Substitutions in a minibinder against phosphoglycolate phosphatase

The target is a bacterial phosphoglycolate phosphatase.

Target sequence: MFMQDINTFLFDLDGTLVDSVPDLAKALNLMLSDYNLPTYEEAKVRHWVGNGARVLVERGLSGNTKINHAFNQVEVDIALDKFLFCYRTLETKSTVLYDGVAATLKTLKAHGCTLALVTNKPSEFIEPILTSFSLLPLFSITIGGDTLLEKKPSPLPLMHACEKLGVLPSECVMVGDSKNDILAAKAANIKSIGLTYGYNYGESIATYQPDWVFDSFSDILSLRA

Starting binder sequence: SEELRREFWENFQAIANILLSAGWTKAQTAEHLRREVAENAQGTEDDVIEAEVLEQFIREQLQ

A model of the two together, with the target as the first chain:
Amino acid sequence: MFMQDINTFLFDLDGTLVDSVPDLAKALNLMLSDYNLPTYEEAKVRHWVGNGARVLVERGLSGNTKINHAFNQVEVDIALDKFLFCYRTLETKSTVLYDGVAATLKTLKAHGCTLALVTNKPSEFIEPILTSFSLLPLFSITIGGDTLLEKKPSPLPLMHACEKLGVLPSECVMVGDSKNDILAAKAANIKSIGLTYGYNYGESIATYQPDWVFDSFSDILSLRA
Amino acid sequence: SEELRREFWENFQAIANILLSAGWTKAQTAEHLRREVAENAQGTEDDVIEAEVLEQFIREQLQ
Repeated sequence: MFMQDINTFLFDLDGTLVDSVPDLAKALNLMLSDYNLPTYEEAKVRHWVGNGARVLVERGLSGNTKINHAFNQVEVDIALDKFLFCYRTLETKSTVLYDGVAATLKTLKAHGCTLALVTNKPSEFIEPILTSFSLLPLFSITIGGDTLLEKKPSPLPLMHACEKLGVLPSECVMVGDSKNDILAAKAANIKSIGLTYGYNYGESIATYQPDWVFDSFSDILSLRA
Repeated sequence: SEELRREFWENFQAIANILLSAGWTKAQTAEHLRREVAENAQGTEDDVIEAEVLEQFIREQLQ
């Protein structure tokens, strides 16, 4: 494959660069416990991540990926504030990088590539996480789930990143682990890499037909060889 | 039917726990729940059961 035209890499955070589910699950269970509601094993919560903090809270309140709608916007707003408070207090101490992430990002940067972060995670958590792994200086732009009016799978965050970086969609690739990343990329006319080691709601990422499917983060470098 | 009544009760308890923890009074919580049940009702048998369970819940937990 000839990839000399790709110079900009857009990355998801949770499930792509970092495994944040241990801290997300702890925060969710602290919120649930405070309300005397059932708590859930990390393995179950892992299936609920990827659509932003509000959706994660709604799934936790429902105990299911399918939201049961027993809770209206008022109750969800209150619970979301509690969840975010709990998550802040954990300081992401149980969040870890996936294998090969730091080395791969540094190599892409050394090759002159531009790196951007596009996540549905609330923007306040992006810089602390990236700083804790000494990765923040590698990223030219970061876009959180609350930075714009729409989040993935809307193409808006990807289009915004391209505009701010002064690059064409054809010069970019979106790298992610969930359908939200692939669908956003398709809608933005941006090529996509699907990673298999994250979580995609119990479905194979290949189902959403990314342009490439890789099992390890470092496999991304094969596109630059 | 007994399972449905328990589900309604548990949902009302969960909502009340959230609202009371945020500083709502029992009266404010009861009014909120009454409004939401009334607004969502479609006239079904389940809606009648939900309203009955709600009034029992308010009497026992929010007064």

All structures and outcomes here are computed predictions, untested by experiment.

The first mutant of the binder is Ile18Arg/His32Leu. Ile18, on the first helix, lies against the target's Tyr35, Phe71, Glu75 and Ile78, while His32, on the second, touches target Val74 and hydrogen-bonds to Glu75. Predicted affinity falls sharply, and no reliable binding mode emerges. Putting a charge among largely nonpolar neighbors and removing a hydrogen bond could each be responsible.

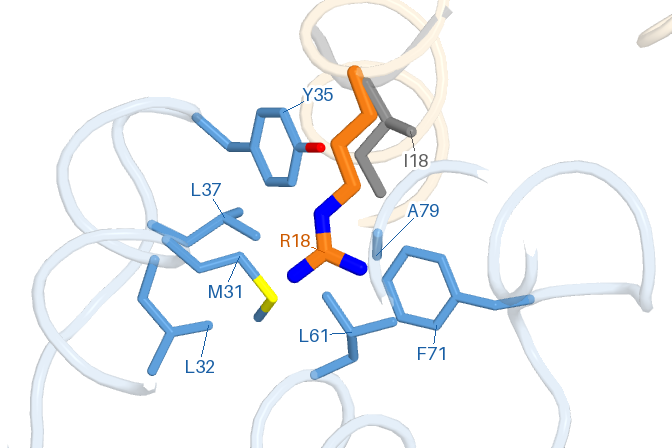
Ile18Arg overlaid on the parent's pose near target Tyr35, Leu37, Leu61 and Phe71, with the old side chain gray, the new one orange and target residues blue. Dashes in these pictures mark polar contacts in a single prediction; a bond that most other predictions lack is treated as absent in the text.

Ile18Val/His32Tyr shortens the side chain facing target Tyr35 and Phe71 and enlarges the ring beside target Val74 and Glu75. Again there is a large fall in predicted affinity, with the binder's placement uncertain. Valine may leave the hydrophobic patch underfilled, but this pair cannot separate the two effects.

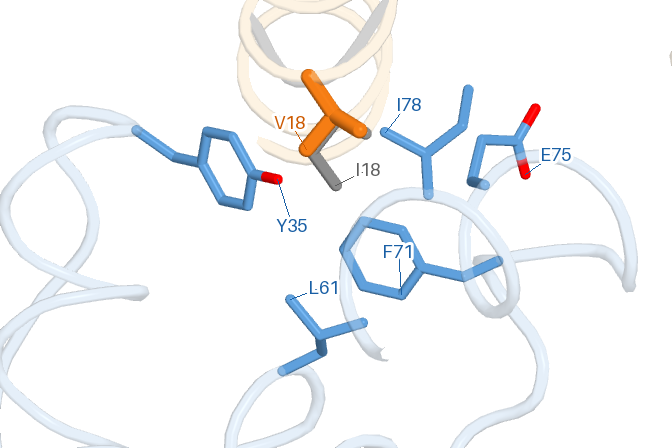
Ile18Val overlaid on the parent's pose, with target Tyr35, Phe71, Glu75 and Ile78.

Trp24Tyr changes a residue in the loop after the binder's first helix, where the indole rests on target Val74. Predicted affinity rises, and this mutant becomes the parent sequence. The tyrosine only grazes target Val74 and Ile78, and binder Leu19 loses its contact with target Glu75, so the contacts do not explain the gain. Perhaps the smaller ring is easier to accommodate.

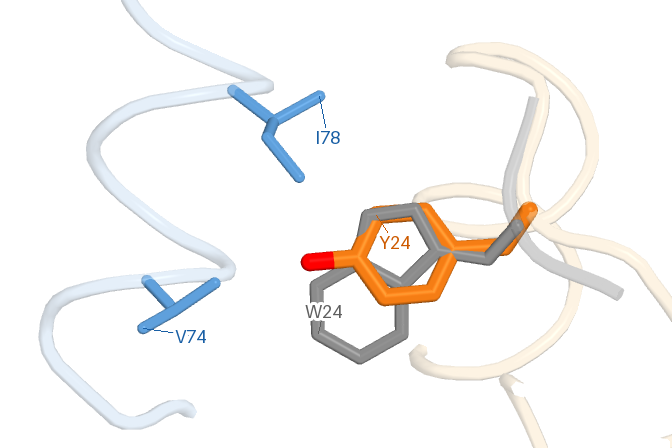
Trp24Tyr with target Val74 and Ile78.

Next comes Glu36Lys/Ala51Arg. Glu36, on the binder's second helix, touches target Asn72 and sits near the like charge of target Glu75; Ala51, on the third, makes no lasting contact. The pair raises predicted affinity, and both substitutions join Tyr24 in the parent sequence. Lys36 lies along target Glu75, forms a salt bridge with it and hydrogen-bonds to the backbone of target Ala70. Binder Tyr24 also settles onto target Ile78, while Ile18 leaves Glu75. Turning repulsion into attraction is the likely benefit, although Arg51, which has no steady partner, could contribute indirectly.

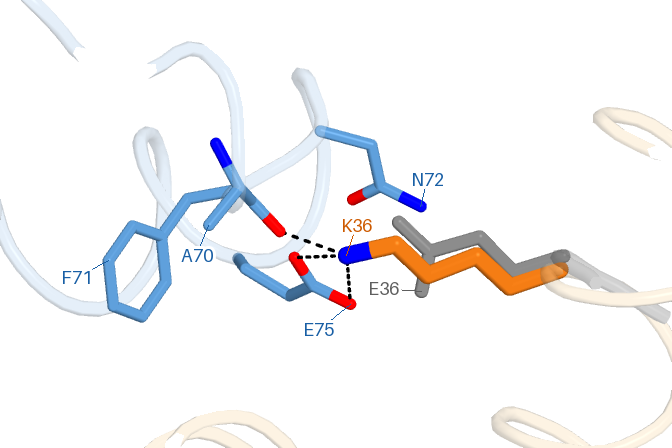
Glu36Lys with target Ala70, Phe71, Asn72 and Glu75.

Ser21Arg replaces a first-helix serine that hydrogen-bonds to target Asp34 and touches Tyr35. Predicted affinity is essentially unchanged, so the parent sequence keeps serine. Arginine holds the Tyr35 contact and makes a salt bridge to Asp34. One polar interaction has replaced another, and the cost of ordering and partly desolvating a long side chain may cancel any advantage.

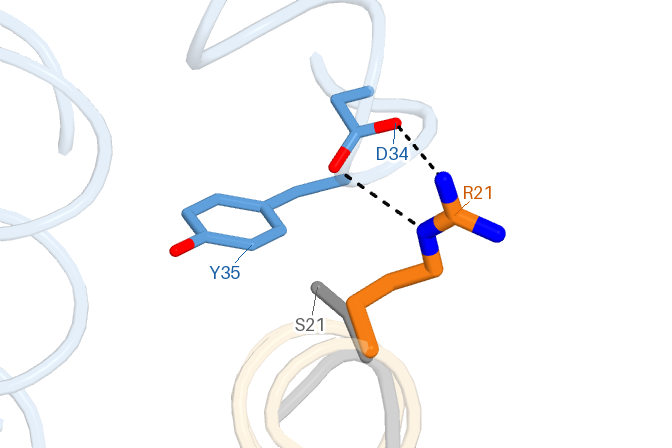
Ser21Arg with target Asp34 and Tyr35.

In Asn11Ile/Ile18Val, the binder's asparagine only brushes target Ala70, whereas its isoleucine is seated against target Tyr35, Phe71 and Ile78. Predicted affinity falls steeply, and the modelled complex is too uncertain to read contacts from. Both mutants containing Val18 have now behaved this way, which casts suspicion on the missing methyl group, though neither tests it alone.

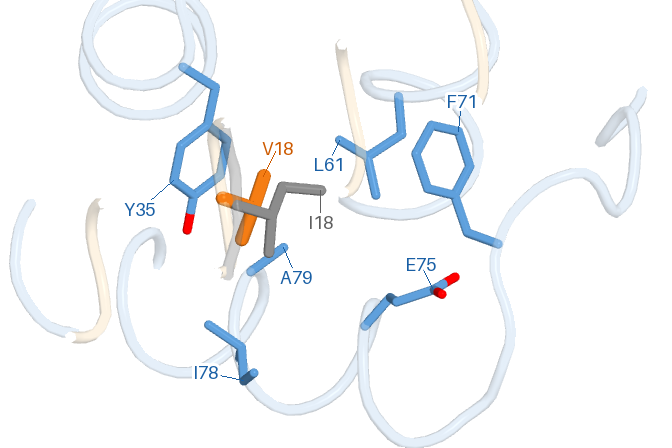
Ile18Val overlaid on the parent's pose, with target Tyr35, Leu61, Phe71 and Ile78.

Ile15Leu swaps one isomer for another where the binder's first helix meets target Phe71 and Glu75. The result is a large fall in predicted affinity. Leucine reaches the same partners, but binder Ala14 moves from target Phe71 to Leu37, and Tyr24 loses target Ile78. The position seems sensitive to shape: moving the branch point outward may change how the whole helix sits.

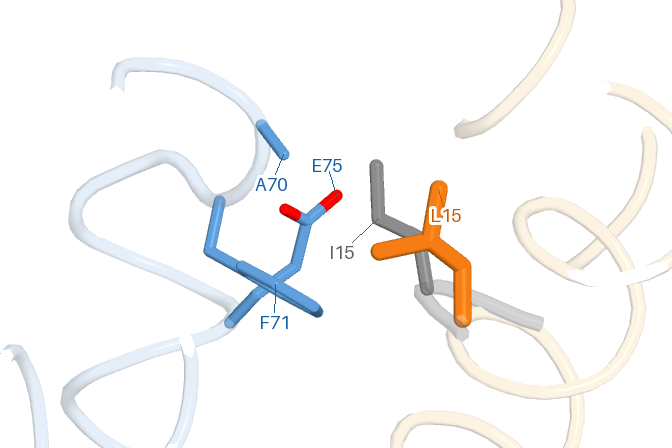
Ile15Leu with target Ala70, Phe71 and Glu75.

Ile18Leu/Tyr24Trp makes the same isomer swap against target Tyr35, Phe71 and Ile78, and restores tryptophan at the loop position that touches Ile78. Predicted affinity falls, and neither is kept. Leu18 retains its partners and adds target Glu75, while Trp24 still reaches Ile78, so lost contacts are not the explanation. Tyrosine's earlier advantage suggests that the reversion accounts for some of the decline, leaving leucine's own effect unknown.

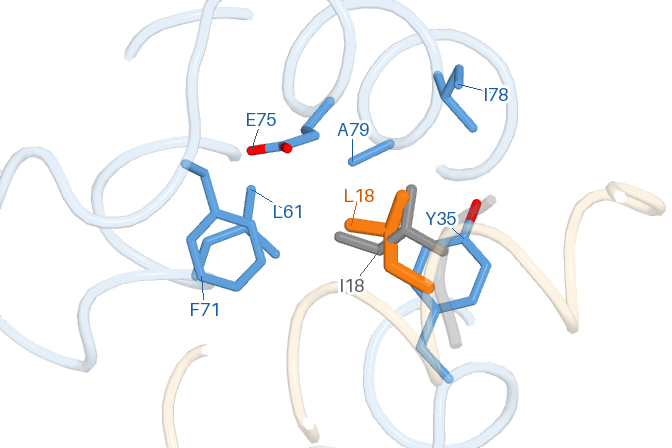
Ile18Leu with target Tyr35, Phe71, Glu75 and Ile78.

Ser21Tyr/His32Val alters two hydrogen-bonding residues of the binder, the serine paired with target Asp34 and the histidine that lies on target Val74 and Glu75. For this mutant, predicted affinity falls a long way. Tyr21 stays on target Tyr35 and hydrogen-bonds to Lys82 instead of Asp34, while Val32 scarcely reaches Glu75. Binder Tyr24 and Lys36 also lose their packing on target Ile78 and Glu75, respectively. The new bond probably cannot repay these losses, though either substitution could be at fault.

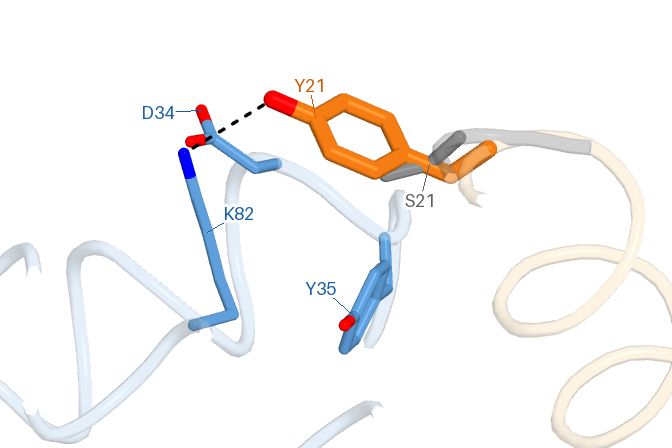
Ser21Tyr with target Asp34, Tyr35 and Lys82.

His32Lys puts a flexible, positively charged side chain in place of the ring that covers target Val74 and hydrogen-bonds to Glu75. Predicted affinity falls drastically, leaving no dependable docking arrangement. A complementary charge is apparently not enough here. The compact imidazole may supply both packing and a well-aimed hydrogen bond, and binder Lys36 already offers Glu75 a countercharge.

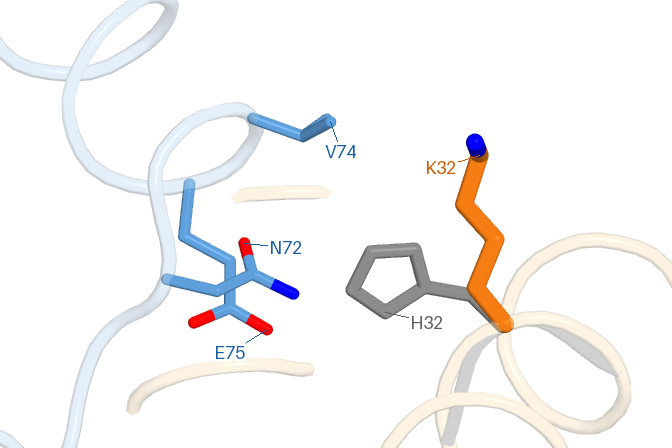
His32Lys overlaid on the parent's pose, with target Asn72, Val74 and Glu75.

His32Tyr, now on its own, keeps a ring at that site against target Val74 and Glu75. Predicted affinity falls, though less than with lysine. Tyrosine preserves the packing and the Glu75 hydrogen bond, and adds a bond to target Asn72. Several first-helix contacts appear, but binder Tyr24 comes off target Ile78 and Lys36 no longer lies along Glu75. The longer ring may win its own contacts at the expense of the overall fit.

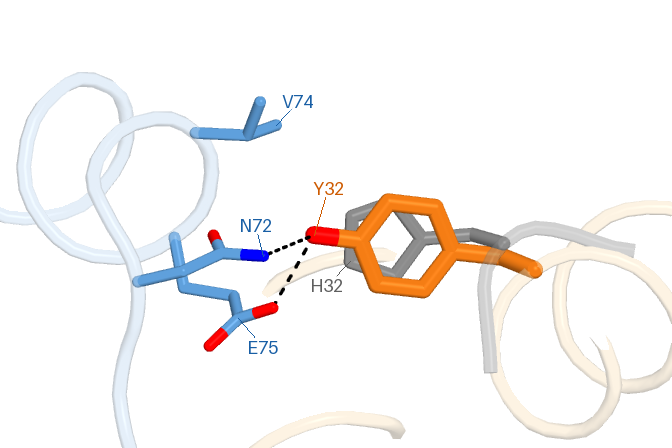
His32Tyr with target Asn72, Val74 and Glu75.

His32Tyr/Lys36His changes both binder residues that bond to target Glu75, including the lysine that also reaches the target's Ala70 backbone. The fall in predicted affinity is large. Tyr32 still hydrogen-bonds to Glu75, but His36 makes only a hydrogen bond to target Asn72, and binder Ile18 loses target Phe71. Since this fares worse than His32Tyr alone, the lysine's reach and charge probably matter.

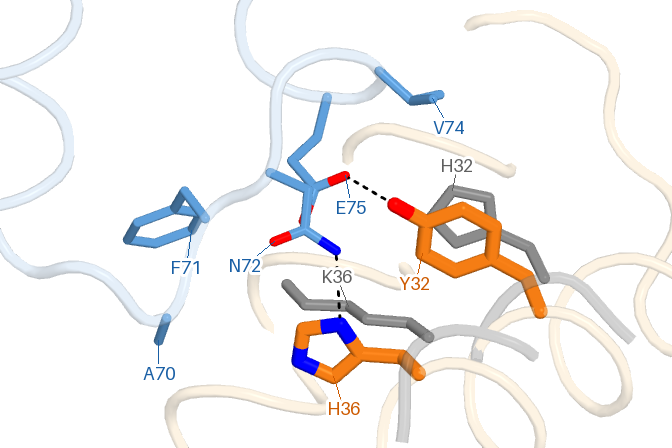
His32Tyr/Lys36His with target Ala70, Asn72, Val74 and Glu75.

Ile15Lys introduces a charge where the binder's isoleucine presses on target Phe71 and Glu75. Predicted affinity falls heavily. Lys15 touches both and hydrogen-bonds to the target's Ala70 backbone, but binder Lys36 loses its own bond there, along with its packing on Glu75, and Tyr24 leaves target Ile78. The two lysines may compete, and, as with leucine, keeping isoleucine's partners does not seem to reproduce its fit.

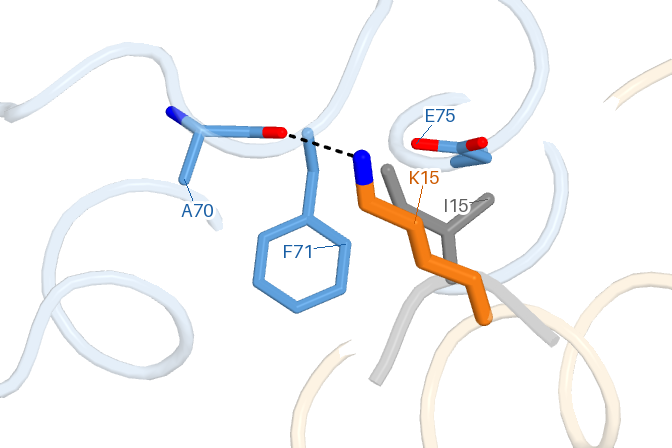
Ile15Lys with target Ala70, Phe71 and Glu75.

Glu10Ala/Lys36Arg removes a first-helix glutamate with no steady target partner and replaces the lysine that links target Ala70 and Glu75. Predicted affinity holds about level, and the parent sequence stands. Ala10 makes no lasting contact either, while Arg36 reproduces the backbone hydrogen bond, the packing and the salt bridge. Either long, basic side chain appears able to do this job.

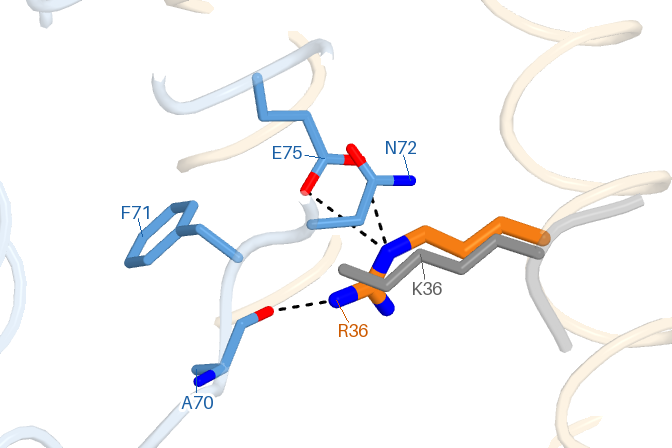
Lys36Arg with target Ala70, Phe71, Asn72 and Glu75.

Ile15Tyr/Ile18Lys replaces both binder isoleucines that flank target Phe71, the second of which also touches target Tyr35 and Ile78. Predicted affinity falls very substantially, and the binder has no trustworthy position on the target. A bulky ring at a shape-sensitive site and a charge in a hydrophobic patch are both plausible causes.

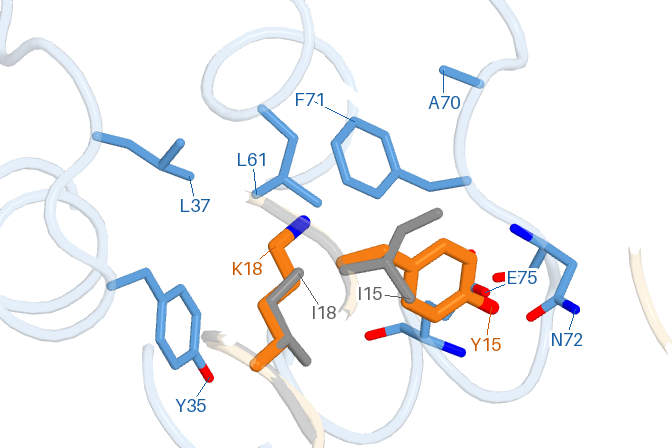
Ile15Tyr/Ile18Lys overlaid on the parent's pose, with target Tyr35, Ala70, Phe71 and Glu75.

Ala14Met lengthens a small first-helix side chain that touches target Phe71. There is no appreciable change in predicted affinity, and alanine is retained. Methionine reaches target Leu37 as well as Phe71; binder Glu7 gains contacts with target Lys66 and Ile67, and Phe8 with Ile67. There seems to be room here, but the extra contacts bring no evident benefit.

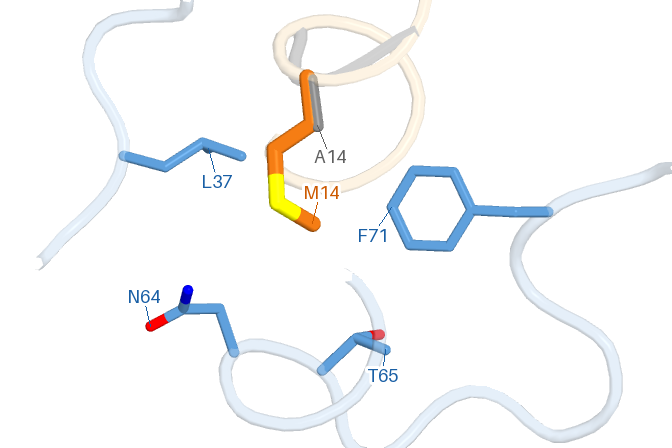
Ala14Met with target Leu37, Asn64, Thr65 and Phe71.

Leu19Trp enlarges a first-helix residue that makes only glancing contact with target Ile78. Predicted affinity falls severely, and no convincing complex is modelled. So slight an original contact explains little. The indole may crowd the neighboring target helix or disturb the binder's own packing.

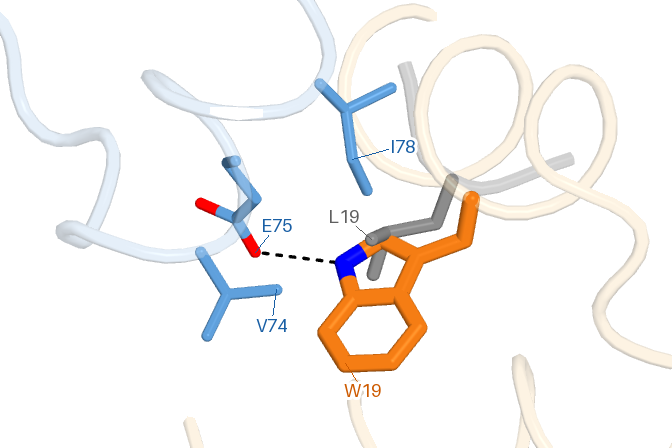
Leu19Trp with target Val74, Glu75 and Ile78.

Asn17Trp/Lys36Ala replaces the binder asparagine that touches target Tyr35 and hydrogen-bonds to its backbone, together with the lysine bonded to target Ala70 and Glu75. A large fall in predicted affinity follows. Trp17 lies against target Tyr35 and Asn36 without the hydrogen bond, Ala36 hardly reaches target Asn72, and binder Tyr24 loses target Ile78. Polar anchors disappear from both helices, which probably explains the result without showing which matters more.

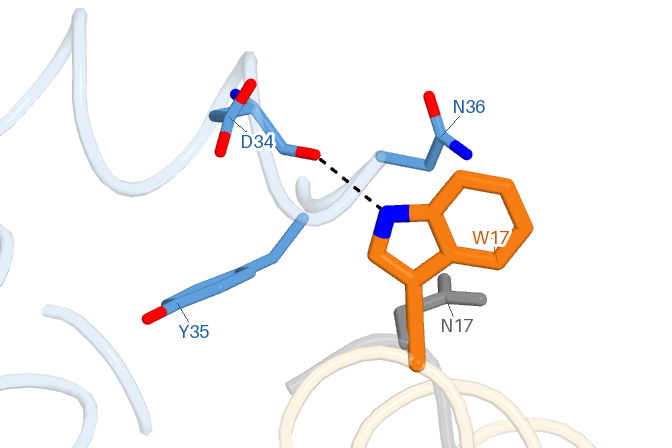
Asn17Trp with target Asp34, Tyr35 and Asn36.

The best design is therefore Trp24Tyr/Glu36Lys/Ala51Arg, with a confidently modelled interface and a predicted affinity far above that of the starting binder.

Final binder sequence: SEELRREFWENFQAIANILLSAGYTKAQTAEHLRRKVAENAQGTEDDVIEREVLEQFIREQLQ

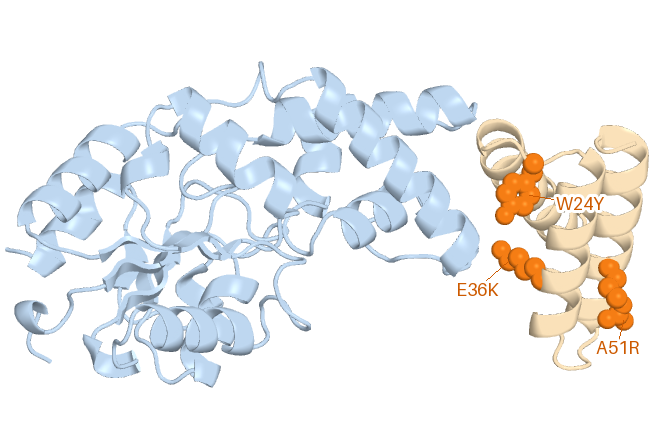
The final complex, with the target pale blue, the binder pale orange and side chains that differ from the start as orange spheres.

Against this target, the predictions favor closely fitting hydrophobic side chains over its Tyr35, Phe71 and Ile78. Binder Ile15 and Ile18 supply them, supported by Ala14 and Ala22. Even leucine is unfavorable at 15, and every mutant altering 18 scores a lower predicted affinity, although always with a second substitution present. In the binder's loop, tyrosine is preferred to tryptophan at 24.

The main polar partner is the target's Glu75, for which the predictions favor histidine at binder position 32 and lysine or arginine at 36, long enough to reach the target's Ala70 backbone too. Binder Asn17 and Ser21 add hydrogen bonds to the target's Tyr35 backbone and Asp34. Arginine at 21 and methionine at 14 are tolerated without gain. The predictions argue against an acidic or short residue at 36, lysine at 15 or 32, tryptophan at 19, and, more tentatively, charge or reduced size at 18.